# A nanobody against a ProQ/FINO family protein from Providencia alcalifaciens

The surface that this nanobody covered on the Providencia alcalifaciens ProQ/FINO family protein was made of helices and the loops beside them, with a mixture of hydrophobic and polar side chains. All structures and binding effects described here were predicted by computer, and none was measured.

Target sequence: MSLEEAIAVLSEYSPNLFPNGQLRPMAIGTRGALFADKKEQELSISYKKIKRCLAAISHSVKYRTTIMPDAVRFDKDGQPSGVVTELDVADTLKRIQKLAK

Starting nanobody: QVQLVESGGGLVQAGGSLRLSCAASGFTVSEVNVAWYRQAPGKEREWVAAIQIYDDSTKYADSVKGRFTISRDNAKNTVYLQMNSLKPEDTAVYYCYVLLELVYWGQGTQVTVSA

Modelled complex:
């Protein structure tokens, strides 16, 4: 699925995660929080589709460029929840290198 | 290939101004977030400012807010840091940063603010 599709799908169910479609670092545990919302609210989106949307976003250049040391992370409700660490930057770099051909 | 080249540093008296430039090649500055960091001798590198790809929105560290302005000139593929009301504690090597396929830092430009 495309990046724009993934943002649109998640924004329908969690509109405060990426306000105005603008990507920013997600809080640790965002996947679990979205899964809990799906279960508690009986949302029509599948767990598989939530995972596919998050993968499309996290693998995108537009998301990965937000991963800068000390950048604030935001939870699904739009609240500050942690910061990007040097370890997070290193993990992001490993994922980029793994995807490189 | 990808390069970041900082320039514009120098010696300036407290209360003065400098404009730093981060000239980019090998990628387009409007398509990624660009940040400035600084490192004073014996201290850890700290974040200063960032310009984001959405609507050129800008963020600043509390210590520089109101004094520094980050901006982007897409035609020149360059990011700037306008530094006003400089203080001796602003003395540092200033680096620009991007994350692409690798972490890229420039070589840095020295800013020295004398009392």
């Amino acid at each position: 699925m495309s990046l724009e599709e993934a943002i649109a799908v998640l924004s329908e169910y969690s509109p405060n995660l990426f306000p105005n479609g603008q990507l920013r670092p997600m809080a640790i545990g965002t996947r679990g929080a979205l899964f809990a919302d799906k279960k508690e609210q009986e949302l029509s989106i599948s767990y598989k589709k939530i995972k596919r949307c998050l993968a499309a976003i996290s693998h995108s250049v537009k998301y990965r460029t937000t991963i800068m040391p000390d950048a604030v992370r935001f939870d699904k409700d739009g609240q500050p929840s942690g910061v990007v660490t040097e370890l997070d930057v290193a993990d992001t770099l490993k994922r980029i290198q793994k995807l490189a051909k | 290939q990808v390069q970041l080249v900082e320039s514009g540093g120098g010696l300036v008296q407290a209360g003065g101004s400098l404009r730093l430039s981060c000239a980019a090649s090998g990628f387009t500055v409007s398509e990624v977030n660009v940040a400035w960091y600084r490192q004073a001798p014996g201290k850890e590198r700290e974040w200063v400012a960032a310009i984001q790809i959405y609507d050129d929105s800008t963020k600043y560290a509390d210590s520089v807010k109101g004094r520094f302005t980050i901006s982007r000139d897409n035609a020149k593929n360059t990011v700037y840091l306008q530094m006003n009301s400089l203080k001796p504690e602003d003395t540092a090597v200033y680096y620009c940063y991007v994350l692409l396929e690798l972490v890229y830092w420039g070589q840095g430009t020295q800013v020295t603010v004398s009392a």

Residues are numbered sequentially along each chain, so the nanobody's numbers do not follow a standard antibody scheme. Every change was made in the nanobody, and each round was compared with the working design, the best one up to that point.

In the starting model, CDR1 residues V32 and N33 lay against target T65. In CDR2, A50 met target M68, I53 met target K62, and Y54 and D55 reached the target loop at Q22 and L23. Framework Y37 and CDR3 Y97 made hydrogen bonds to the target backbone at P69 and I67, respectively, while CDR3 L99 rested on target T92 and I96.

## CDR3 and the target stretch around M68

Round 1 tried L100G+E101S+V103I, and the variant was predicted to bind more weakly. These CDR3 residues had only grazed the target helix carrying V89, L93 and I96, and the variant could not be placed reliably on the target. Glycine removes a hydrophobic side chain and loosens the backbone, which may have mattered, but the three effects could not be separated. The starting nanobody remained the working design.

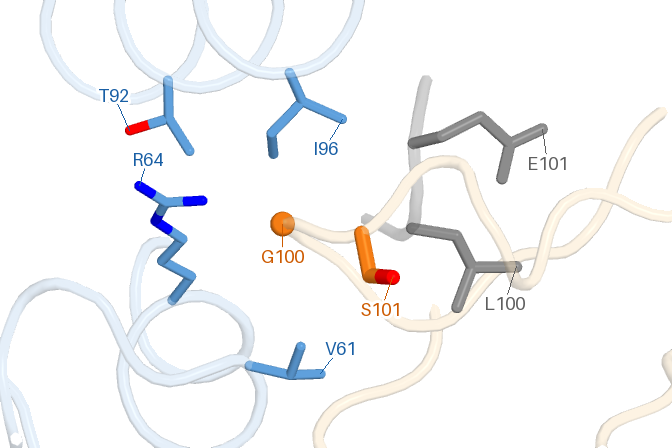
L100G and E101S near target V61, R64, T92 and I96, with old side chains in gray, new ones in orange and target residues in blue. Throughout, dashed lines are the polar contacts of just the one model drawn; the text counts only contacts that most of the models share.

With N33A+Y97M in round 2, predicted affinity was much higher. Alanine at CDR1 position 33 kept the backbone hydrogen bond to target T65, but now leaned on target M68 instead of T65. Methionine at CDR3 position 97 also lay against M68, giving up the tyrosine's hydrogen bond to the target I67 backbone and its contact with P69.

The whole nanobody shifted. Its A35 reached target M68, W47 met target P69, and Q52 formed a hydrogen bond to the target T66 backbone, while Y37 left P69 and I53 left K62. A small alanine and a flexible methionine plausibly made a better hydrophobic seat for M68, although this round could not divide the credit. Both changes were carried forward.

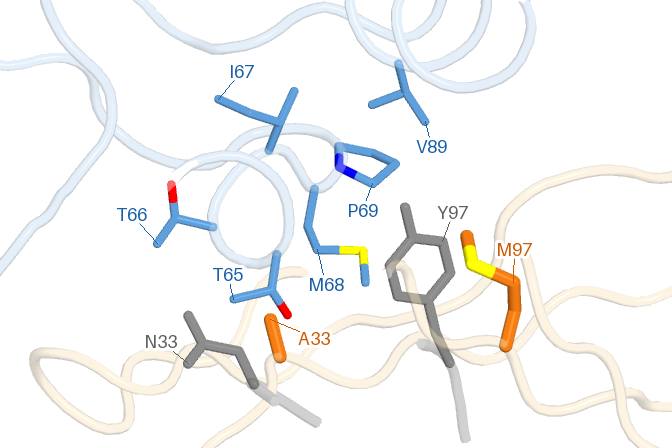
N33A and Y97M beside target T65, T66, I67, M68, P69 and V89.

Computed binding went down in round 3, which combined V32A+K59Q+V103A. Position 32 brushed target T65 both before and after. Glutamine at CDR2 position 59 still touched target D70, but lacked the lysine's positive charge opposite that acid. In CDR3, V103 had sat against target L93 and I96, which alanine hardly reached. Lost charge pairing or lost hydrophobic contact could each explain the result, and the changes were dropped.

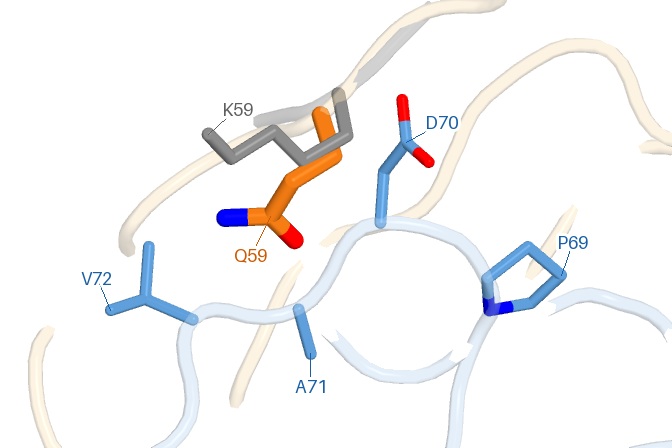
K59Q next to target P69, D70, A71 and V72.

Round 4 made S57E+M97Y, a pair expected to hurt binding severely. CDR2 S57 had no stable contact with the target, M97 had lain against target M68, and the variant had no dependable binding position. The rigid tyrosine ring may no longer have fitted the shifted interface, though the added negative charge could also have contributed. Neither change was kept.

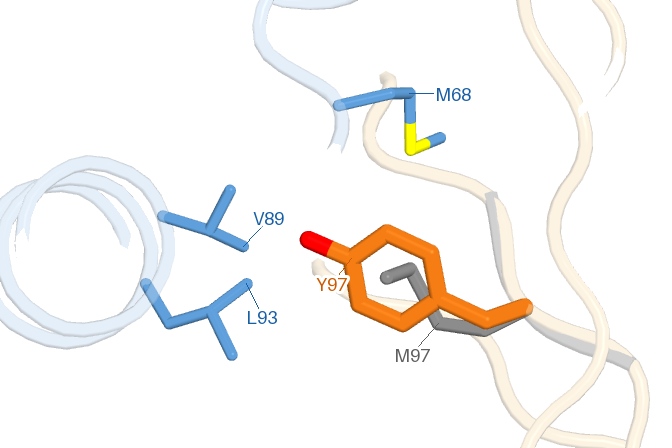
M97Y laid onto the earlier design's pose, with target M68, V89 and L93.

E101D, in round 5, left predicted affinity essentially unchanged. The CDR3 glutamate had skimmed target V61 and I96. The shorter aspartate did likewise and also brushed target R64, while neighboring L102 came against target A100. Either acid seemed acceptable at this peripheral position, and the working design kept E101.

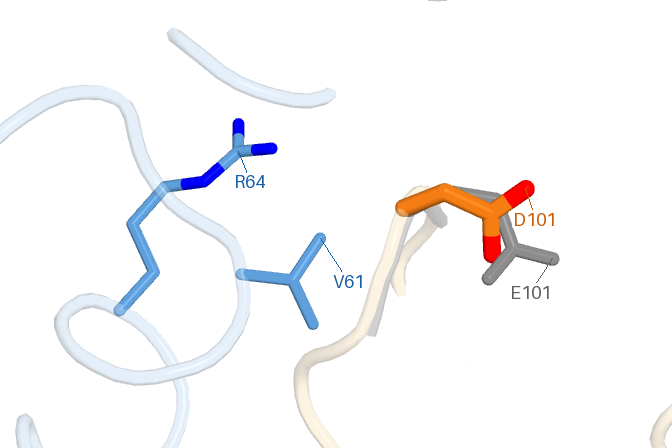
E101D near target V61 and R64.

Round 6 introduced A33K and was far inferior by the score. Alanine had fitted against target M68 while its backbone bonded to target T65, whereas the lysine variant yielded no trustworthy complex. A long, charged side chain probably had neither the room nor a suitable partner in this close, hydrophobic spot. A33 stayed.

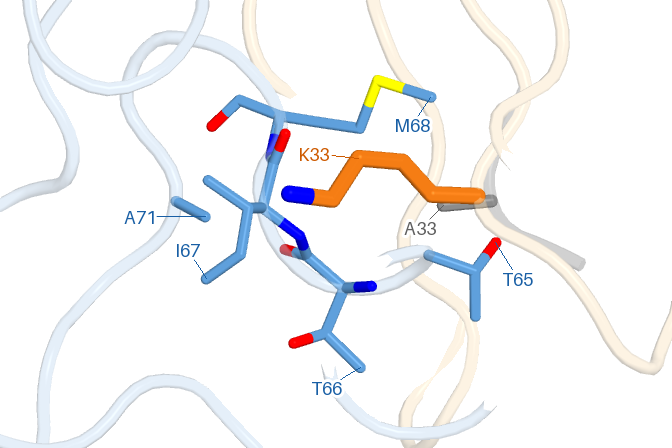
A33K laid onto the earlier design's pose, among target T65, T66, I67, M68 and A71.

## CDR2 and CDR1 around target T65 and T66

In round 7, I53N was predicted to bind much more tightly. The CDR2 isoleucine had pressed against target T66, while asparagine made only light contact with T66 and Q22. Elsewhere, nanobody V32 settled against target T65. These contacts did not readily explain so large a gain. One possibility was that a polar side chain suited these polar surroundings and let the neighboring loops sit more comfortably. N53 joined the working design.

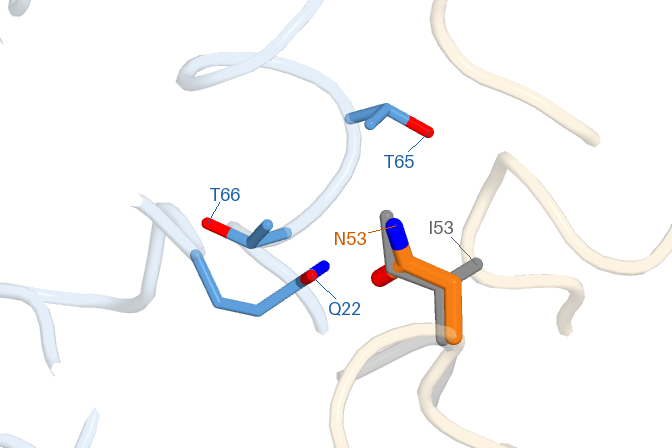
I53N beside target Q22, T65 and T66.

Computed binding fell sharply with Y54M in round 8. The CDR2 tyrosine had spanned target Q22, R24, P25 and T66, and with methionine the binding position became uncertain. Aromatic rings lie well against proline and along arginine side chains, so the likely loss was a broad, flat surface that a flexible hydrophobic chain could not replace. Y54 was retained.

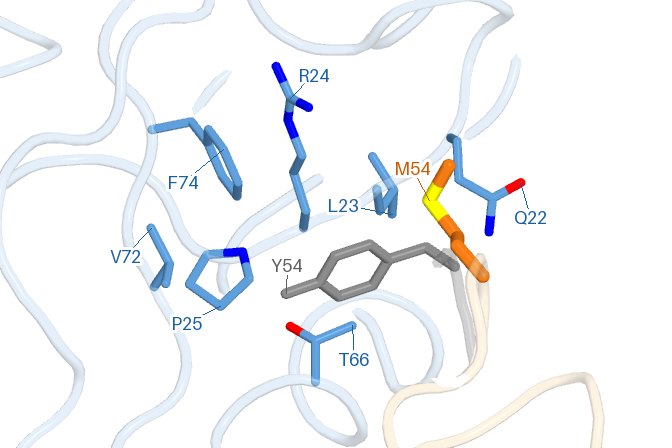
Y54M laid onto the earlier design's pose, with target Q22, L23, R24, P25, T66, V72 and F74.

Round 9 paired N53E+L102F, and predicted affinity was far lower. N53 had lightly touched target Q22 and T66, and CDR3 L102 had rested on target A100. No convincing arrangement emerged for the variant. A charge at 53 or a bulkier ring at 102 could have been responsible, and both were discarded.

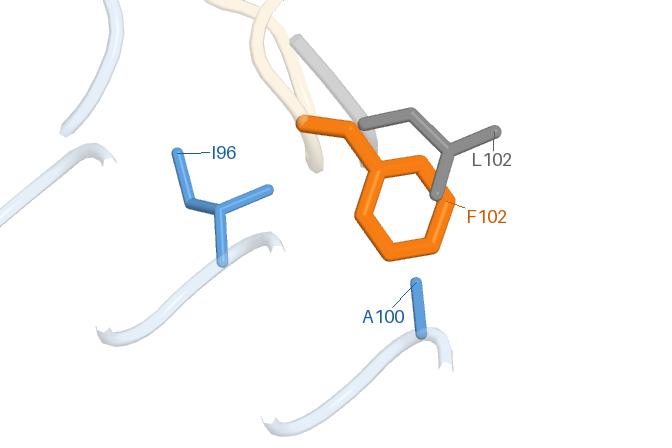
L102F laid onto the earlier design's pose, near target I96 and A100.

A33N, the change in round 10, was expected to hurt a great deal. The alanine's contacts with target T65 and M68 gave way to a complex that could not be modelled with confidence. Asparagine had occupied this position in the starting nanobody, but that model had sat differently on the target. With position 33 now facing M68, even a modest polar side chain seemed a poor fit, and alanine remained.

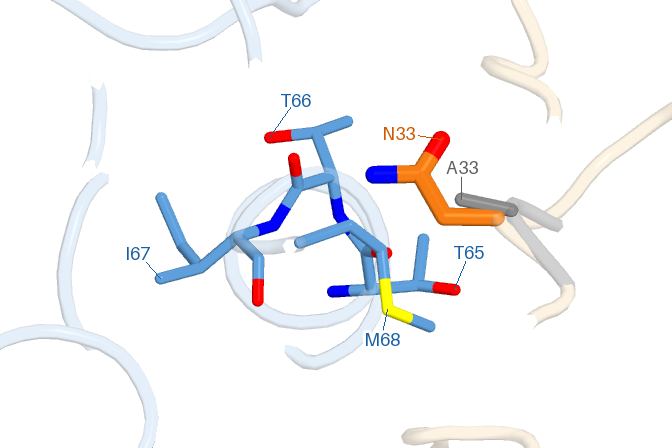
A33N laid onto the earlier design's pose, beside target T65, T66, I67 and M68.

## CDR3 along the target helices

Round 11 tested L100I, which was predicted to bind far more weakly. The CDR3 leucine had lain against target V61, and the isoleucine variant found no reliable placement. The two residues have the same size and similar hydrophobicity, so shape was the likelier cause. Isoleucine branches right beside the backbone and may have disturbed the loop's conformation. The change was not adopted.

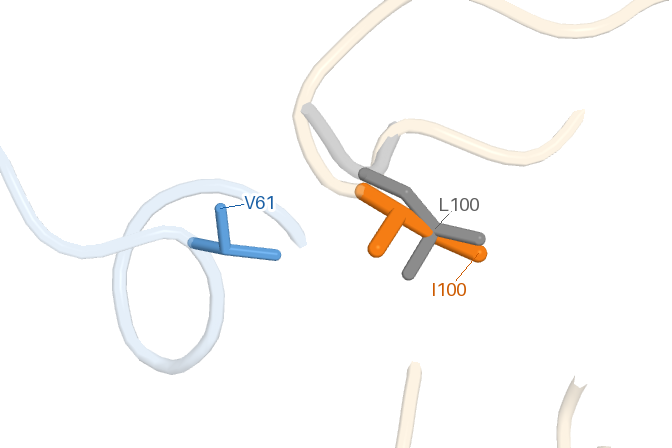
L100I laid onto the earlier design's pose, next to target V61.

The combination A50T+L99I+L100Y in round 12 was superior by the score. Alanine at CDR2 position 50 had scarcely reached target M68, and threonine made firmer contact. Isoleucine at 99 kept the leucine's backbone hydrogen bond to target T65 and its contacts with R64 and L93, while trading I96 for packing against T65 and M68. Tyrosine at 100 lay on target V61, as leucine had.

Fuller enclosure of M68 was a reasonable explanation, though no single change could be credited. The acceptance of tyrosine at 100 also fitted the idea that branching, more than bulk, had been the trouble with isoleucine there. All three changes entered the working design.

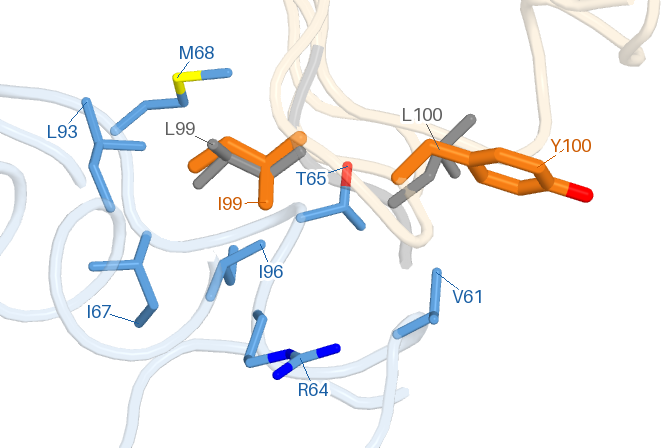
L99I and L100Y with target V61, R64, T65, I67, M68, L93 and I96.

## The target's R24–P25 loop and the M68 patch

Round 13 brought V32N+T50D+Y54S, and computed binding dropped steeply. V32 had contacted target T65, T50 had contacted M68, and Y54 had covered R24, P25 and T66. The variant's position on the target was unresolved. It put a charge beside the target methionine, made residue 32 polar and removed the aromatic ring, any of which might have been costly. None was carried forward.

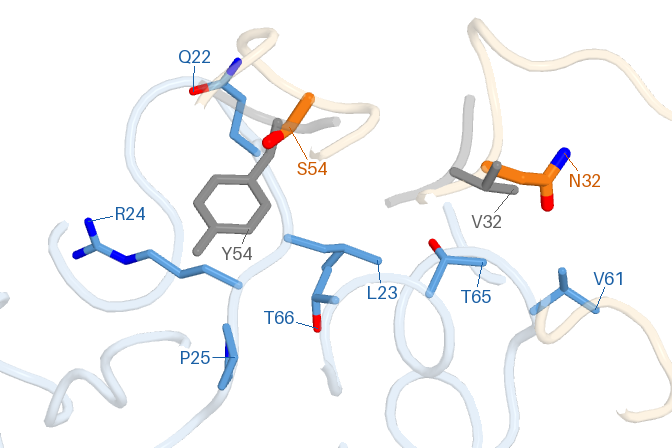
Y54S and V32N with target Q22, L23, R24, P25, V61, T65 and T66.

For Y54N+L102Y in round 14, predicted affinity was much lower. L102 had only skirted target I96 and A100, whereas Y54 had been well seated on target R24, P25 and T66. The variant gave no credible binding mode. Losing the ring at 54 was the stronger suspect in view of round 8, although an aromatic residue at 102 had also featured in the setback of round 9. The pair was set aside.

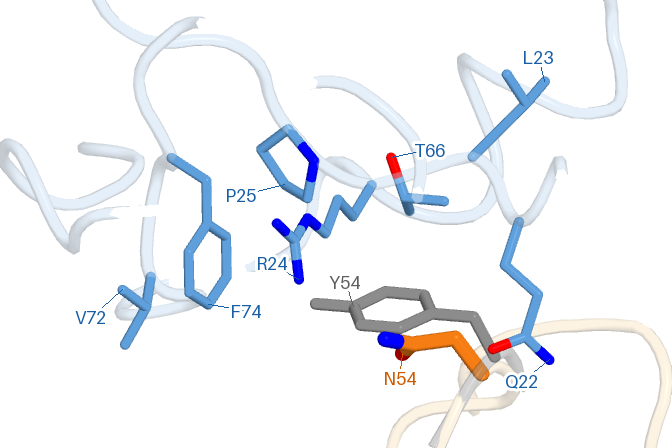
Y54N near target Q22, L23, R24, P25, T66, V72 and F74.

Round 15 made T50G+Y54Q+Y100N and was far inferior by the score. These positions had touched target M68, the R24–P25 loop and V61, respectively, and the variant could not be docked with any certainty. Each replacement took away nonpolar surface, so the loss may have been shared among them. The working design was unchanged.

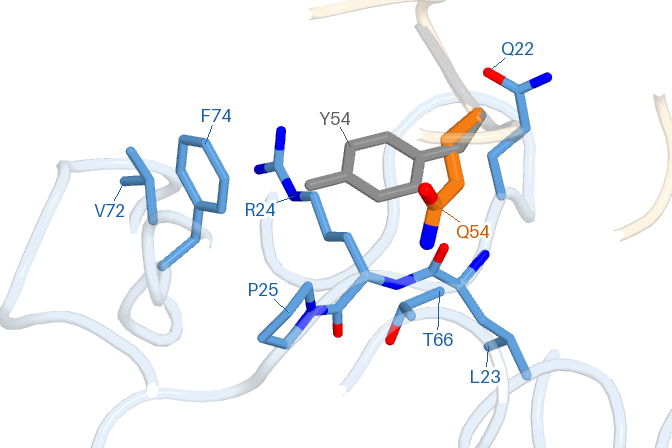
Y54Q laid onto the earlier design's pose, with target Q22, L23, R24, P25, T66, V72 and F74.

The A33I variant of round 16 was predicted to bind much more weakly. Where alanine had touched target M68 and bonded through its backbone to T65, isoleucine left the complex poorly defined. Since a hydrophobic replacement fared badly, as the charged and polar ones had, limited space was the simplest explanation for all three. Alanine was kept.

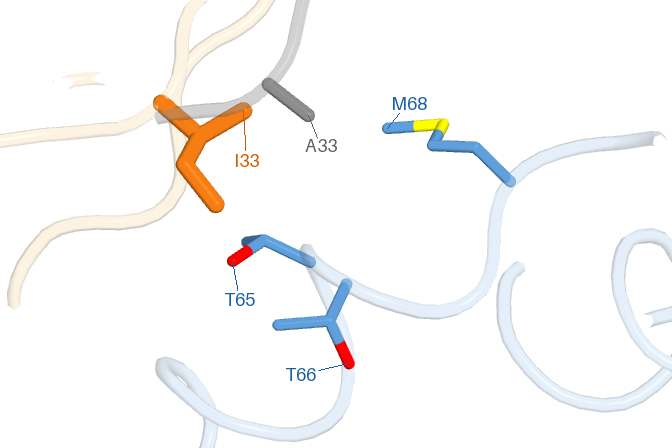
A33I beside target T65, T66 and M68.

Y54R in round 17 sent computed binding far down. The tyrosine's contacts with target R24, P25 and T66 were not replaced by any well-supported arrangement. Arginine has a flat end group, but it is flexible and would bring a positive charge close to target R24. Like methionine, it appeared unable to stand in for the ring, and Y54 stayed.

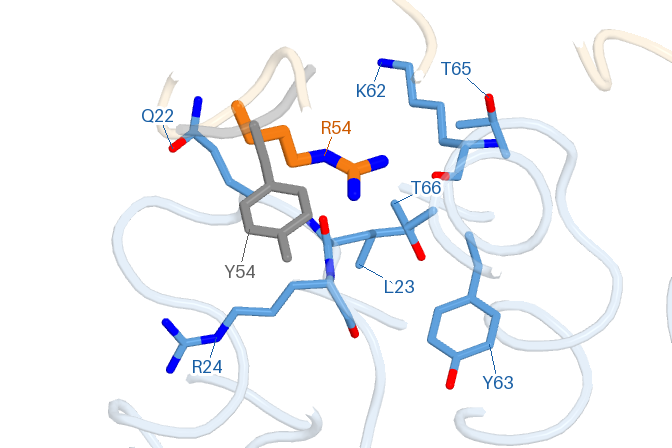
Y54R laid onto the earlier design's pose, with target Q22, L23, R24, K62, Y63, T65 and T66.

Round 18 combined Y54D+I99Q, which was expected to hurt heavily. Y54 had covered the target's R24–P25 loop, and I99 had nestled among target R64, T65, M68 and L93. No reliable complex was obtained. Any attraction between aspartate and R24 was apparently not enough to offset losing the ring, placing a polar amide in a largely hydrophobic site, or both. Neither change was taken up.

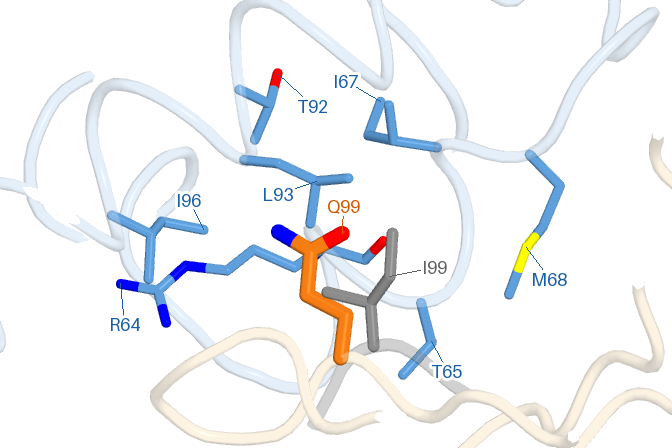
I99Q among target R64, T65, I67, M68, T92, L93 and I96.

## What the target favors in a binder

The best design overall was the one from round 12, carrying N33A+A50T+I53N+Y97M+L99I+L100Y. It was predicted to bind much more tightly than the starting nanobody, and its interface was modelled with confidence.

Final nanobody: QVQLVESGGGLVQAGGSLRLSCAASGFTVSEVAVAWYRQAPGKEREWVATIQNYDDSTKYADSVKGRFTISRDNAKNTVYLQMNSLKPEDTAVYYCMVIYELVYWGQGTQVTVSA

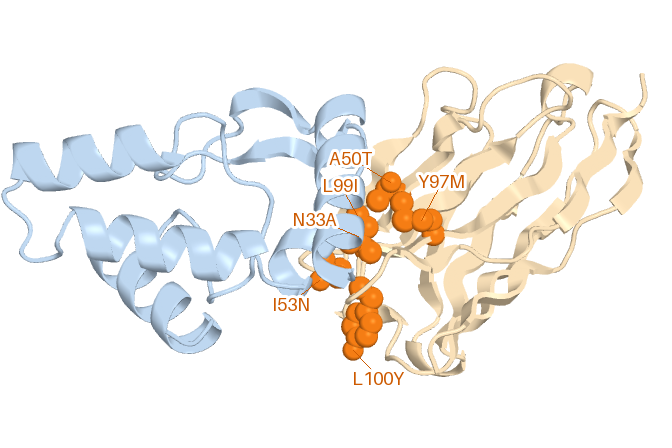
The whole final complex, with the target in pale blue, the nanobody in pale orange and side chains that differ from the start as orange spheres.

The predictions favored a snug, mostly hydrophobic seat for target M68, formed by nanobody A33, A35, T50, M97 and I99. Backbone hydrogen bonds from A33 and I99 to target T65, and a bond from Q52 to the target T66 backbone, accompanied that packing. In CDR2, they favored tyrosine at 54 against target R24, P25 and T66, with asparagine rather than isoleucine beside it at 53.

Around that center, the favored design placed V32 on target T65, W47 on target P69 and D70, K59 by target D70, and V103 on target L93 and I96. Leucine or tyrosine at 100 covered target V61, and position 101 accepted either acid.

The clearest things to avoid, according to the predictions, were side chains larger than alanine at 33, loss of the tyrosine at 54, and isoleucine at 100. Evidence from combined changes only, and therefore weaker, also argued against acids at 50 or 53, tyrosine at 97 in the shifted pose, a polar residue at 99, aromatic rings at 102, and giving up K59 or V103.